Designing a minibinder against bacterial coproporphyrinogen oxidase

An arginine stood out at this site, a long, positively charged side chain on a β-strand beside a largely nonpolar surface. It belonged to the target, bacterial coproporphyrinogen oxidase, an enzyme of heme synthesis. All structures and outcomes here were computed, and none was tested by experiment.

Target sequence: MAATIDTQAVKAYLLDLQDRITSATGAVDGKSFATDSWEKPKDSKLQGSGRTCILENGNVLEKGGVGFSHVSGNQLPPAATQNRPEIAGRTFEAMGVSLVFHPRNPKAPTTHMNVRCFIAQAHRVFKALTEGNILVL

Starting binder, 64 residues: MEFSIDVINDDDDDDDGSSTAIVRLIDDDGNELLLIKIRVNSIEEVGAMAKEFLEFYLDFLEEV

Predicted complex (target, then binder):
């Protein structure tokens, strides 16, 4: 198996990054984020889990959200393959931290930030094909 | 305004342990003000860029 990334280490780092973002933002605002961990239902089309942090009615932010997610699916989204078209058909695993901040001051912009890690799992697709003696297309 | 960093990993082109990161800055009209492709050796390098952007934004919020 040619594993080139430690997904558990990336997950741990991203959860820590989420904590750092919520702590720094909470210090600026004066209110703390509330945290909710979740898992998708078993019968959902996509499988995954995450942790959502929300700050509402803050002193600087009207609302802020900082989310962590870890999901898997059958095909990479176009944004992930725009500069790497050779991986477009692979199954994938994705983890990330996303945020949206809505400041109270109308002159300050609403801001989105994303740090996303996509892992194209060619070896998983290849293994399934070879186990069933399936021709690679 | 959107700042995003997407790190793409696969099995077949990272022999030196590096990954491709796509960094985008997009304005409210959907224009890509920045689109760059860089090699990164760890998620920590990506997080450092995100932290710098966040620090800039939070400093801006405190000043307005």
């Amino acid at each position: 198996m040619a594993a080139t990334i430690d997904t558990q280490a990336v997950k741990a780092y991203l959860l820590d990054l989420q904590d750092r973002i919520t702590s720094a933002t909470g210090a600026v605002d004066g209110k703390s984020f509330a945290t909710d961990s979740w898992e998708k239902p078993k019968d959902s089309k996509l499988q995954g889990s995450g942790r959502t942090c929300i700050l509402e009615n803050g002193n600087v932010l009207e609302k802020g959200g900082v989310g962590f997610s870890h999901v898997s699916g059958n095909q990479l989204p176009p944004a992930a393959t725009q500069n790497r078209p050779e991986i477009a058909g692979r199954t994938f695993e994705a983890m990330g931290v996303s945020l949206v901040f809505h400041p109270r001051n109308p002159k300050a912009p609403t801001t989105h930030m994303n740090v996303r890690c996509f892992i194209a799992q060619a070896h998983r697709v290849f293994k399934a094909l070879t186990e069933g003696n399936i021709l690679v297309l | 305004m959107e700042f995003s960093i997407d790190v793409i990993n696969d099995d077949d082109d990272d022999d030196d342990g590096s990954s491709t990161a796509i960094v985008r800055l997009i304005d409210d009209d959907g224009n890509e003000l920045l689109l760059i492709k860089i090699r990164v050796n760890s998620i920590e390098e990506v997080g450092a860029m995100a932290k710098e952007f966040l620090e800039f934004y939070l400093d801006f919020l405190e000043e307005v």

In the starting model, the binder's first strand paired with target residues T110 to F118, and binder D6 formed a salt bridge with the arginine, R116. The binder's helix lay across the neighbouring nonpolar surface. Edits always refer to the binder, and each variant was built on, and compared with, the best design so far.

1. Note on D6S/V7S/D10G/V46L: predicted binding went down sharply. Binder S6 lost the salt bridge to target R116, and S7 lost valine's backbone hydrogen bonds to target R116 and F118. Although L46 now rested on target V115, the strand slipped along its partner. Serine, uncharged and less suited to strands than valine, probably anchored it poorly.

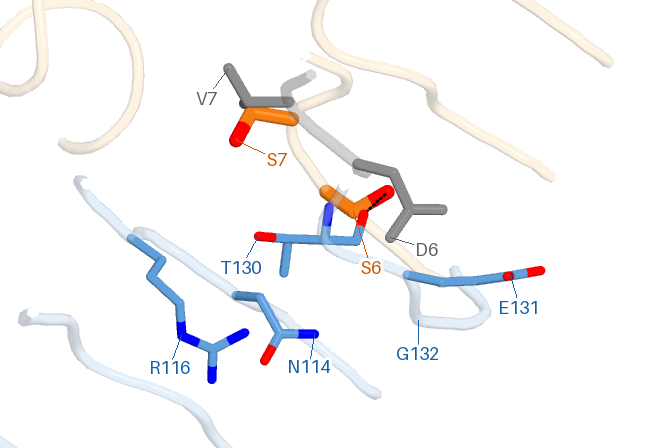
V7S and D6S near target N114 and R116, with the old binder laid onto the new pose, old side chains gray, new ones orange and target residues blue. The close-ups each come from a single predicted structure, whose polar contacts are dashed; the description keeps to bonds found in a majority of the models.

2. In the F3L/E52D variant, the modelled hold on the target was weaker. Binder L3 kept phenylalanine's backbone bonds and its contact with target M113, while position 52 stayed off the interface. Binder I43 left target L14, but the contacts offered no clear explanation.

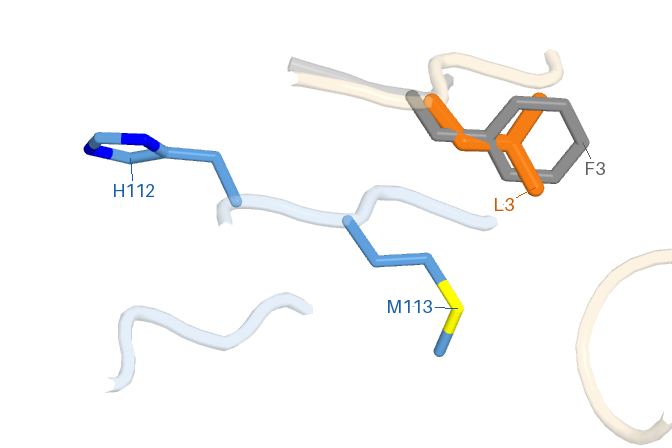
F3L beside target H112 and M113.

3. Bottom line on E2L/I5V/I8F/F53Y: predicted binding was essentially unaffected. Binder L2 gave up a hydrogen bond to target N114, while V5 preserved the strand pairing. Binder F8 settled against target F118, and the hydroxyl of Y53 allowed a hydrogen bond to target T111. Gains and losses may have cancelled, and the edits were not kept.

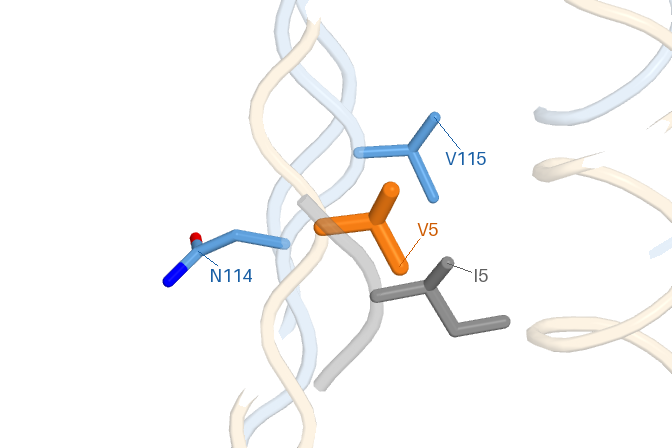
I5V beside target N114 and V115.

4. In this binder, F3Y/A50F/F53L/F60H greatly reduced predicted binding. The complex could not be modelled reliably. Binder F3, A50 and F53 had all converged on target M113, so a bulky ring at 50 may have crowded that spot. Histidine also put a more polar ring where F60 had covered target A108 and P109.

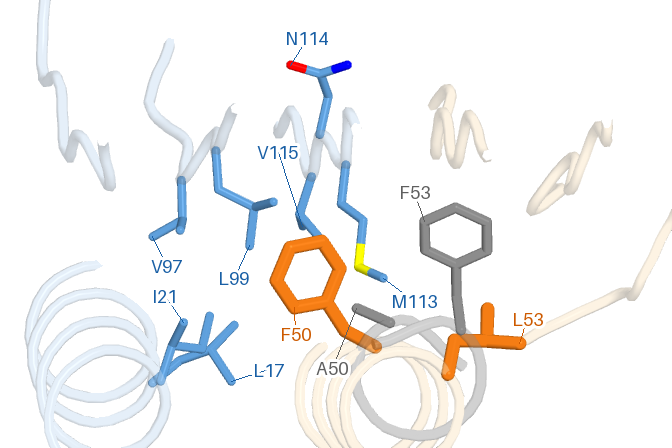
A50F and F53L near target L17, I21, L99 and M113.

5. Note on S4D/D6N/R24N/L61A: computed binding fell steeply. Binder D4 gained a hydrogen bond to target N114, but neutral N6 reduced the salt bridge with target R116 to a hydrogen bond. Binder A61 only grazed target V60 and P103, where leucine had packed, and L58 left target A24 and V28. Lost charge and lost packing could both have mattered.

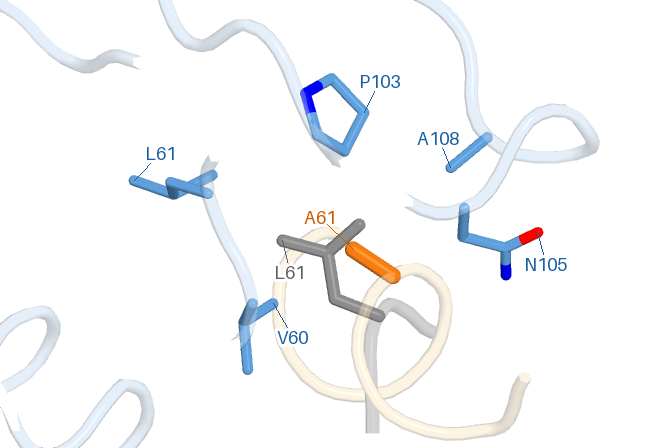
L61A near target V60, L61, P103 and N105.

6. In the M1H/S4W variant, the predicted hold was far weaker. No dependable pose emerged. Binder M1 had paired with target T110 and H112 through its backbone, and S4 had only brushed target N114 and R116. Tryptophan may have been too bulky there, but the cause remained uncertain.

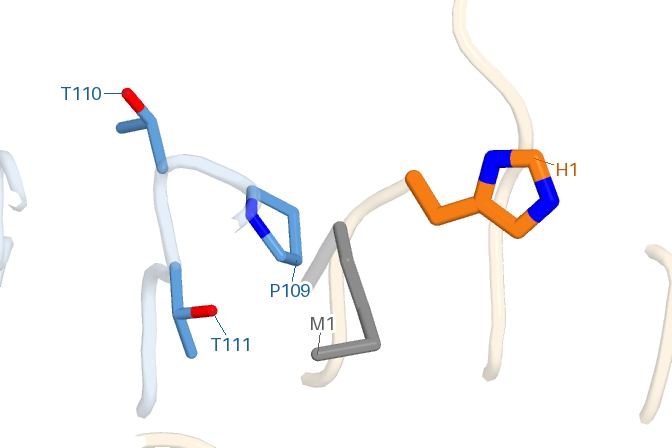
M1H near target P109, T110 and T111, with the variant laid onto the earlier design's pose.

7. Bottom line on M1L/S4F/D11E/I22L: poorer predicted binding. Binder L1 kept the backbone pairing, and L22 made no lasting contact. Binder F4 leaned on target N114, which lost its hydrogen bond from binder E2. The longer E11 no longer bonded to target H123. Losing these polar contacts plausibly outweighed the new packing.

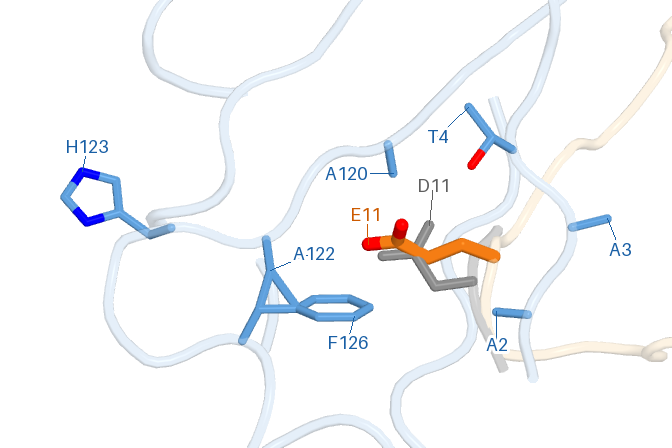
D11E near target A3, H123 and F126.

8. In this binder, D6Q/L58A severely reduced expected binding. The model gave no trustworthy placement. Glutamine removed the charge facing target R116, and alanine removed most of a side chain that had rested on target A24, T25 and V28. Strand and helix may thus have loosened together.

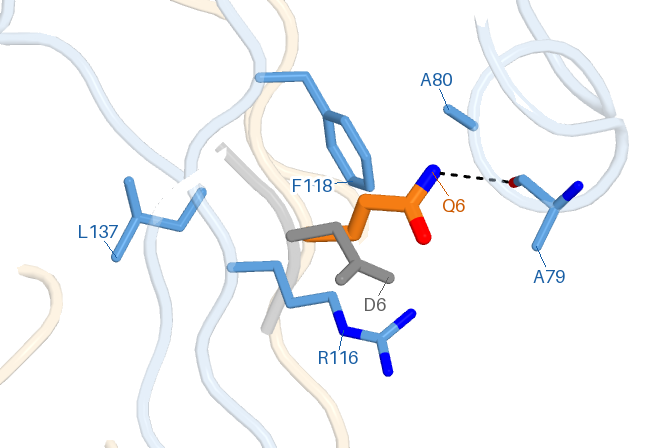
D6Q near target R116 and F118.

9. Note on E2R/R24E: predicted binding stayed about level. Binder R2 still lay against target H112 but lost the hydrogen bond to target N114, which binder S4 took up. Binder position 24 had no lasting target contact either way. Both charge reversals appeared tolerable, but the starting design remained the best design so far.

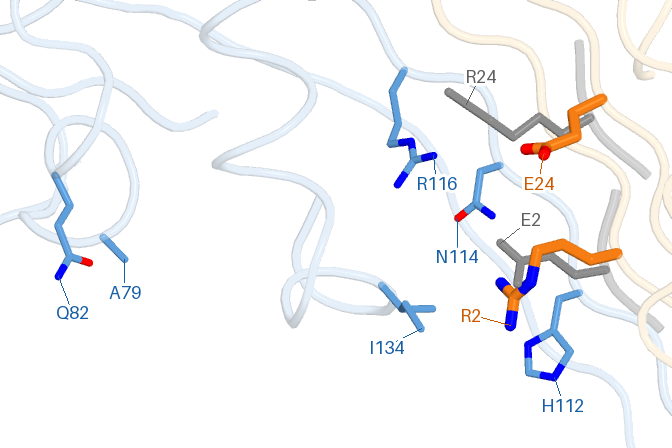
E2R and R24E with target H112, N114 and R116.

10. In the F3L/I5L variant, the computed hold was weaker. The strand slid by two residues: binder L3 paired with target T110 and H112, and L5 took over the place beside target M113. Binder D6 and N9 lost contacts with target F118. Since F3L alone among the strand edits of variant 2 had left the pairing intact, losing the β-branched isoleucine may have encouraged the slide.

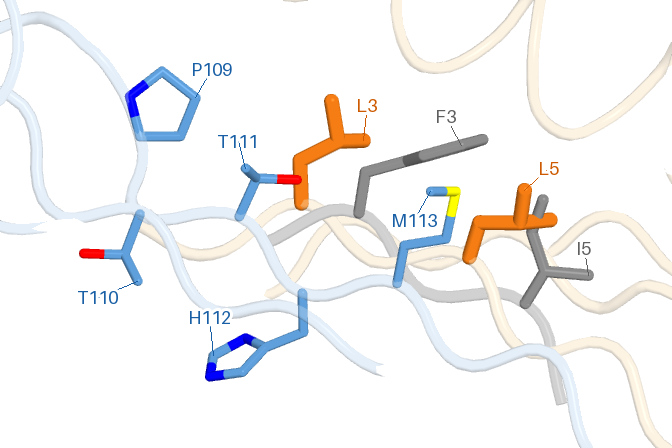
F3L and I5L along target P109 to M113, with the old binder laid onto the new pose.

11. Bottom line on S4D/D10N/D12G/I22Y: improved predicted binding. Where serine had made only slight contact, binder D4 hydrogen-bonded to target N114 and formed a salt bridge with target R116. Binder Y22, newly at the interface, joined D6 and I8 against target F126, although N9 lost its bonds to target F118. Binder N10 and G12 made no lasting contacts. Added charge pairing and aromatic packing were plausible causes, though neither was isolated. All four edits were carried forward.

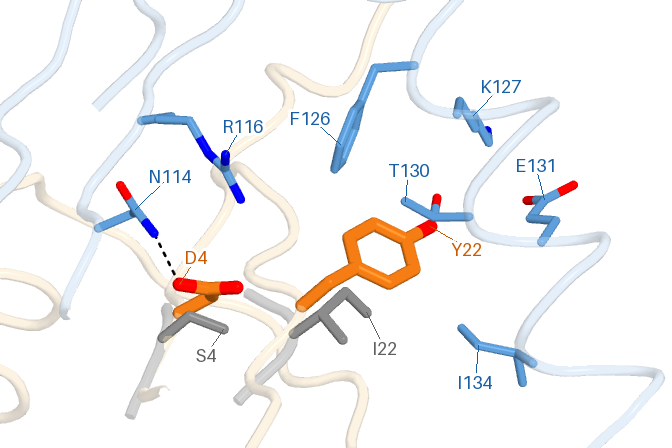
S4D and I22Y near target N114, R116 and F126.

12. In this binder, E44Q/L58V greatly reduced predicted binding. Binder Q44 lay on target Y13 as glutamate had. The shorter V58, however, left target A24 and T25 and scarcely reached V28, making lost helix packing the likelier cause. Binder D6 and I8 also left target F126.

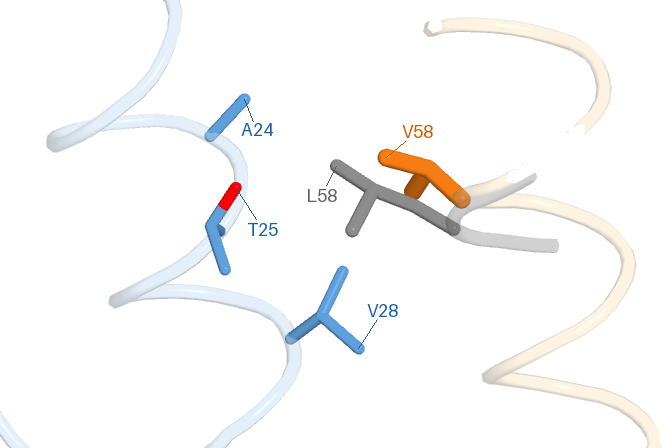
L58V beside target A24, T25 and V28.

13. Note on D14E/G17R/L54F/L58W: modelled binding dropped steeply. The loop edits made no lasting contacts. Binder F54 and W58 both reached target F101, but W58 lost target A24, and Y22 came away from target F126. The larger rings may have spoiled the seating of the helix despite adding contacts.

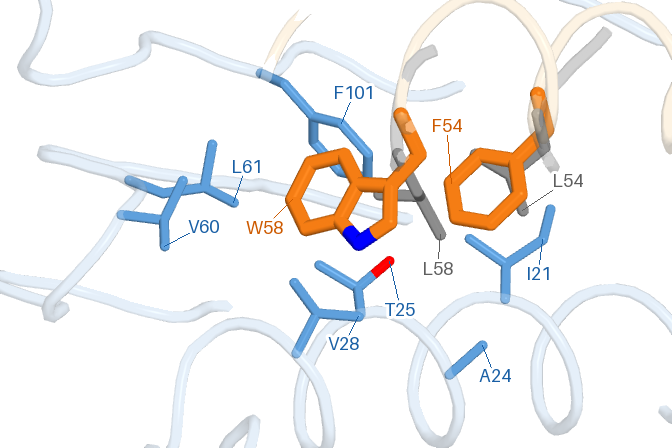
L58W and L54F near target I21, A24, T25, V28 and F101.

14. In the E44M/E62Q variant, the predicted hold was stronger. Binder M44 still lay on target Y13, and Q62 on target V28. Each edit removed a negative charge from a largely nonpolar contact, probably lowering the cost of shedding water. Binder I5 and I43 also gained packing on target V115. With both edits, this became the best design so far.

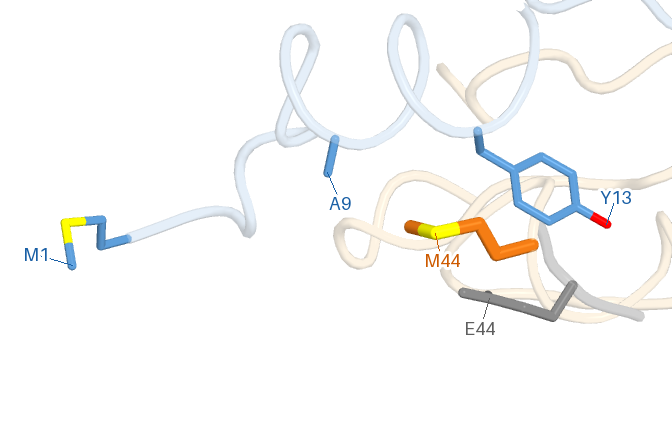
E44M near target A9 and Y13.

15. Bottom line on D4N/D6N/N9D/S19A: much poorer predicted binding. No credible pose was found. The edits neutralised both binder aspartates near target R116 and placed a charge at binder position 9, beside the nonpolar target I5. Either change could have been costly.

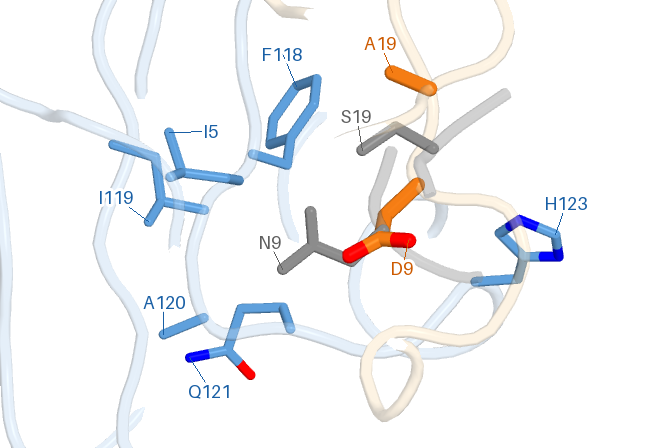
N9D and S19A near target I5, F118 and I119, with the variant laid onto the earlier design's pose.

16. In this binder, V7I/N9L sharply reduced computed binding. Binder I7 kept its backbone bonds, and L9 added packing against target C117 and I119. Yet the pose shifted, and binder I43 left target V10 and V115. The extra nonpolar bulk may have displaced the start of the helix.

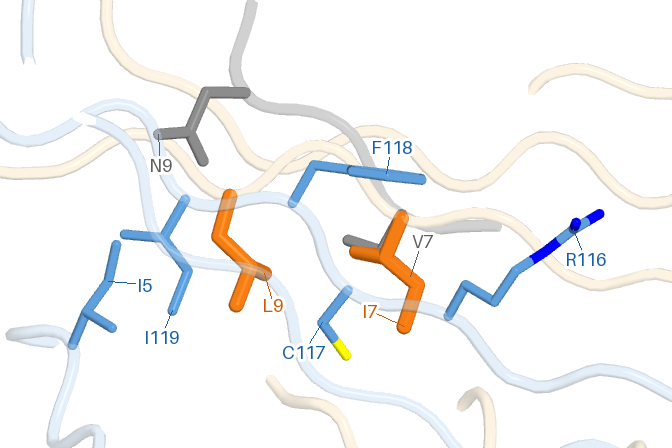
N9L and V7I near target I5 and R116 to I119, with the old binder laid onto the new pose.

17. Note on E2K/I5M/Y57V/L61V: predicted binding went far down. Binder K2 lost the hydrogen bond to target N114, while M5 kept isoleucine's contacts. Binder V57 lost tyrosine's packing on target F101 and its hydrogen bond to the backbone of target P109, and V61 no longer reached target P103. The pose moved, probably because the smaller helix side chains left gaps.

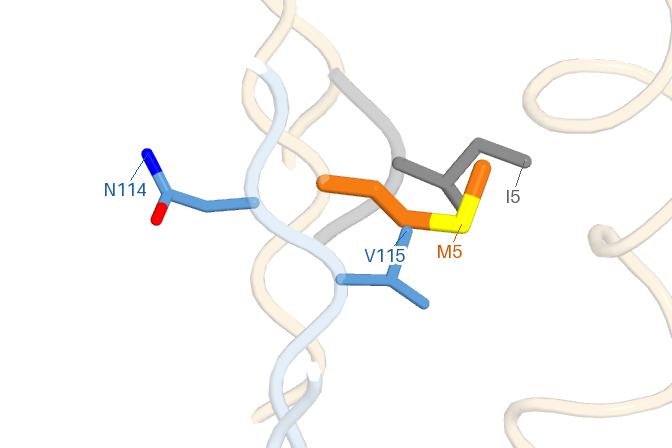
I5M beside target N114 and V115.

The best design overall was variant 14, which carried S4D/D10N/D12G/I22Y/E44M/E62Q. It was predicted to bind better than the start, with a confidently modelled interface.

Final sequence: MEFDIDVINNDGDDDDGSSTAYVRLIDDDGNELLLIKIRVNSIMEVGAMAKEFLEFYLDFLQEV

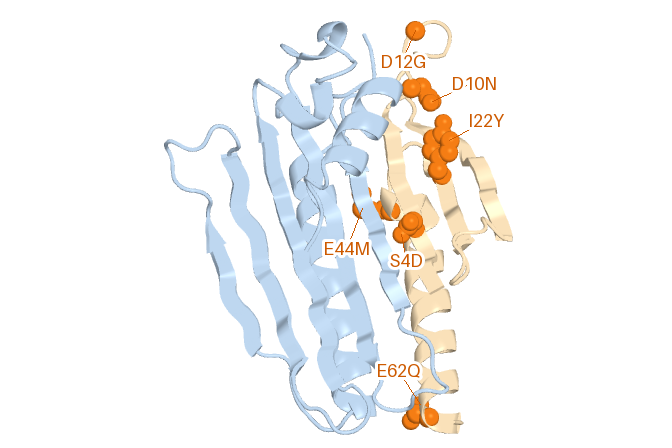
The final complex, target pale blue and binder pale orange, with side chains that differ from the start as orange spheres.

Because edits always came in groups, advice on single positions remains an inference. The predictions favored a binder strand, residues 1 to 7, paired in register with target T110 to F118. They favored binder F3 against target M113, β-branched residues at 5 and 7, and aspartate at 6 facing target R116. Aspartate at 4 suited target N114 when D6 was retained, although its own salt bridge was absent from the final model. Binder position 2 appeared more forgiving.

On the binder's helix, the predictions favored closely fitted, mostly nonpolar side chains: I43 on target V10 and V115, A50 and F53 on target M113, L54 on target I21, Y57 on target F101, L58 on target A24, T25 and V28, and L61 on target V60 and P103. Uncharged M44 and Q62 were favored as a pair. They argued against neutralising binder D6, shortening 57, 58 or 61, and adding bulk at 50, at 54 and 58, or at 7 and 9.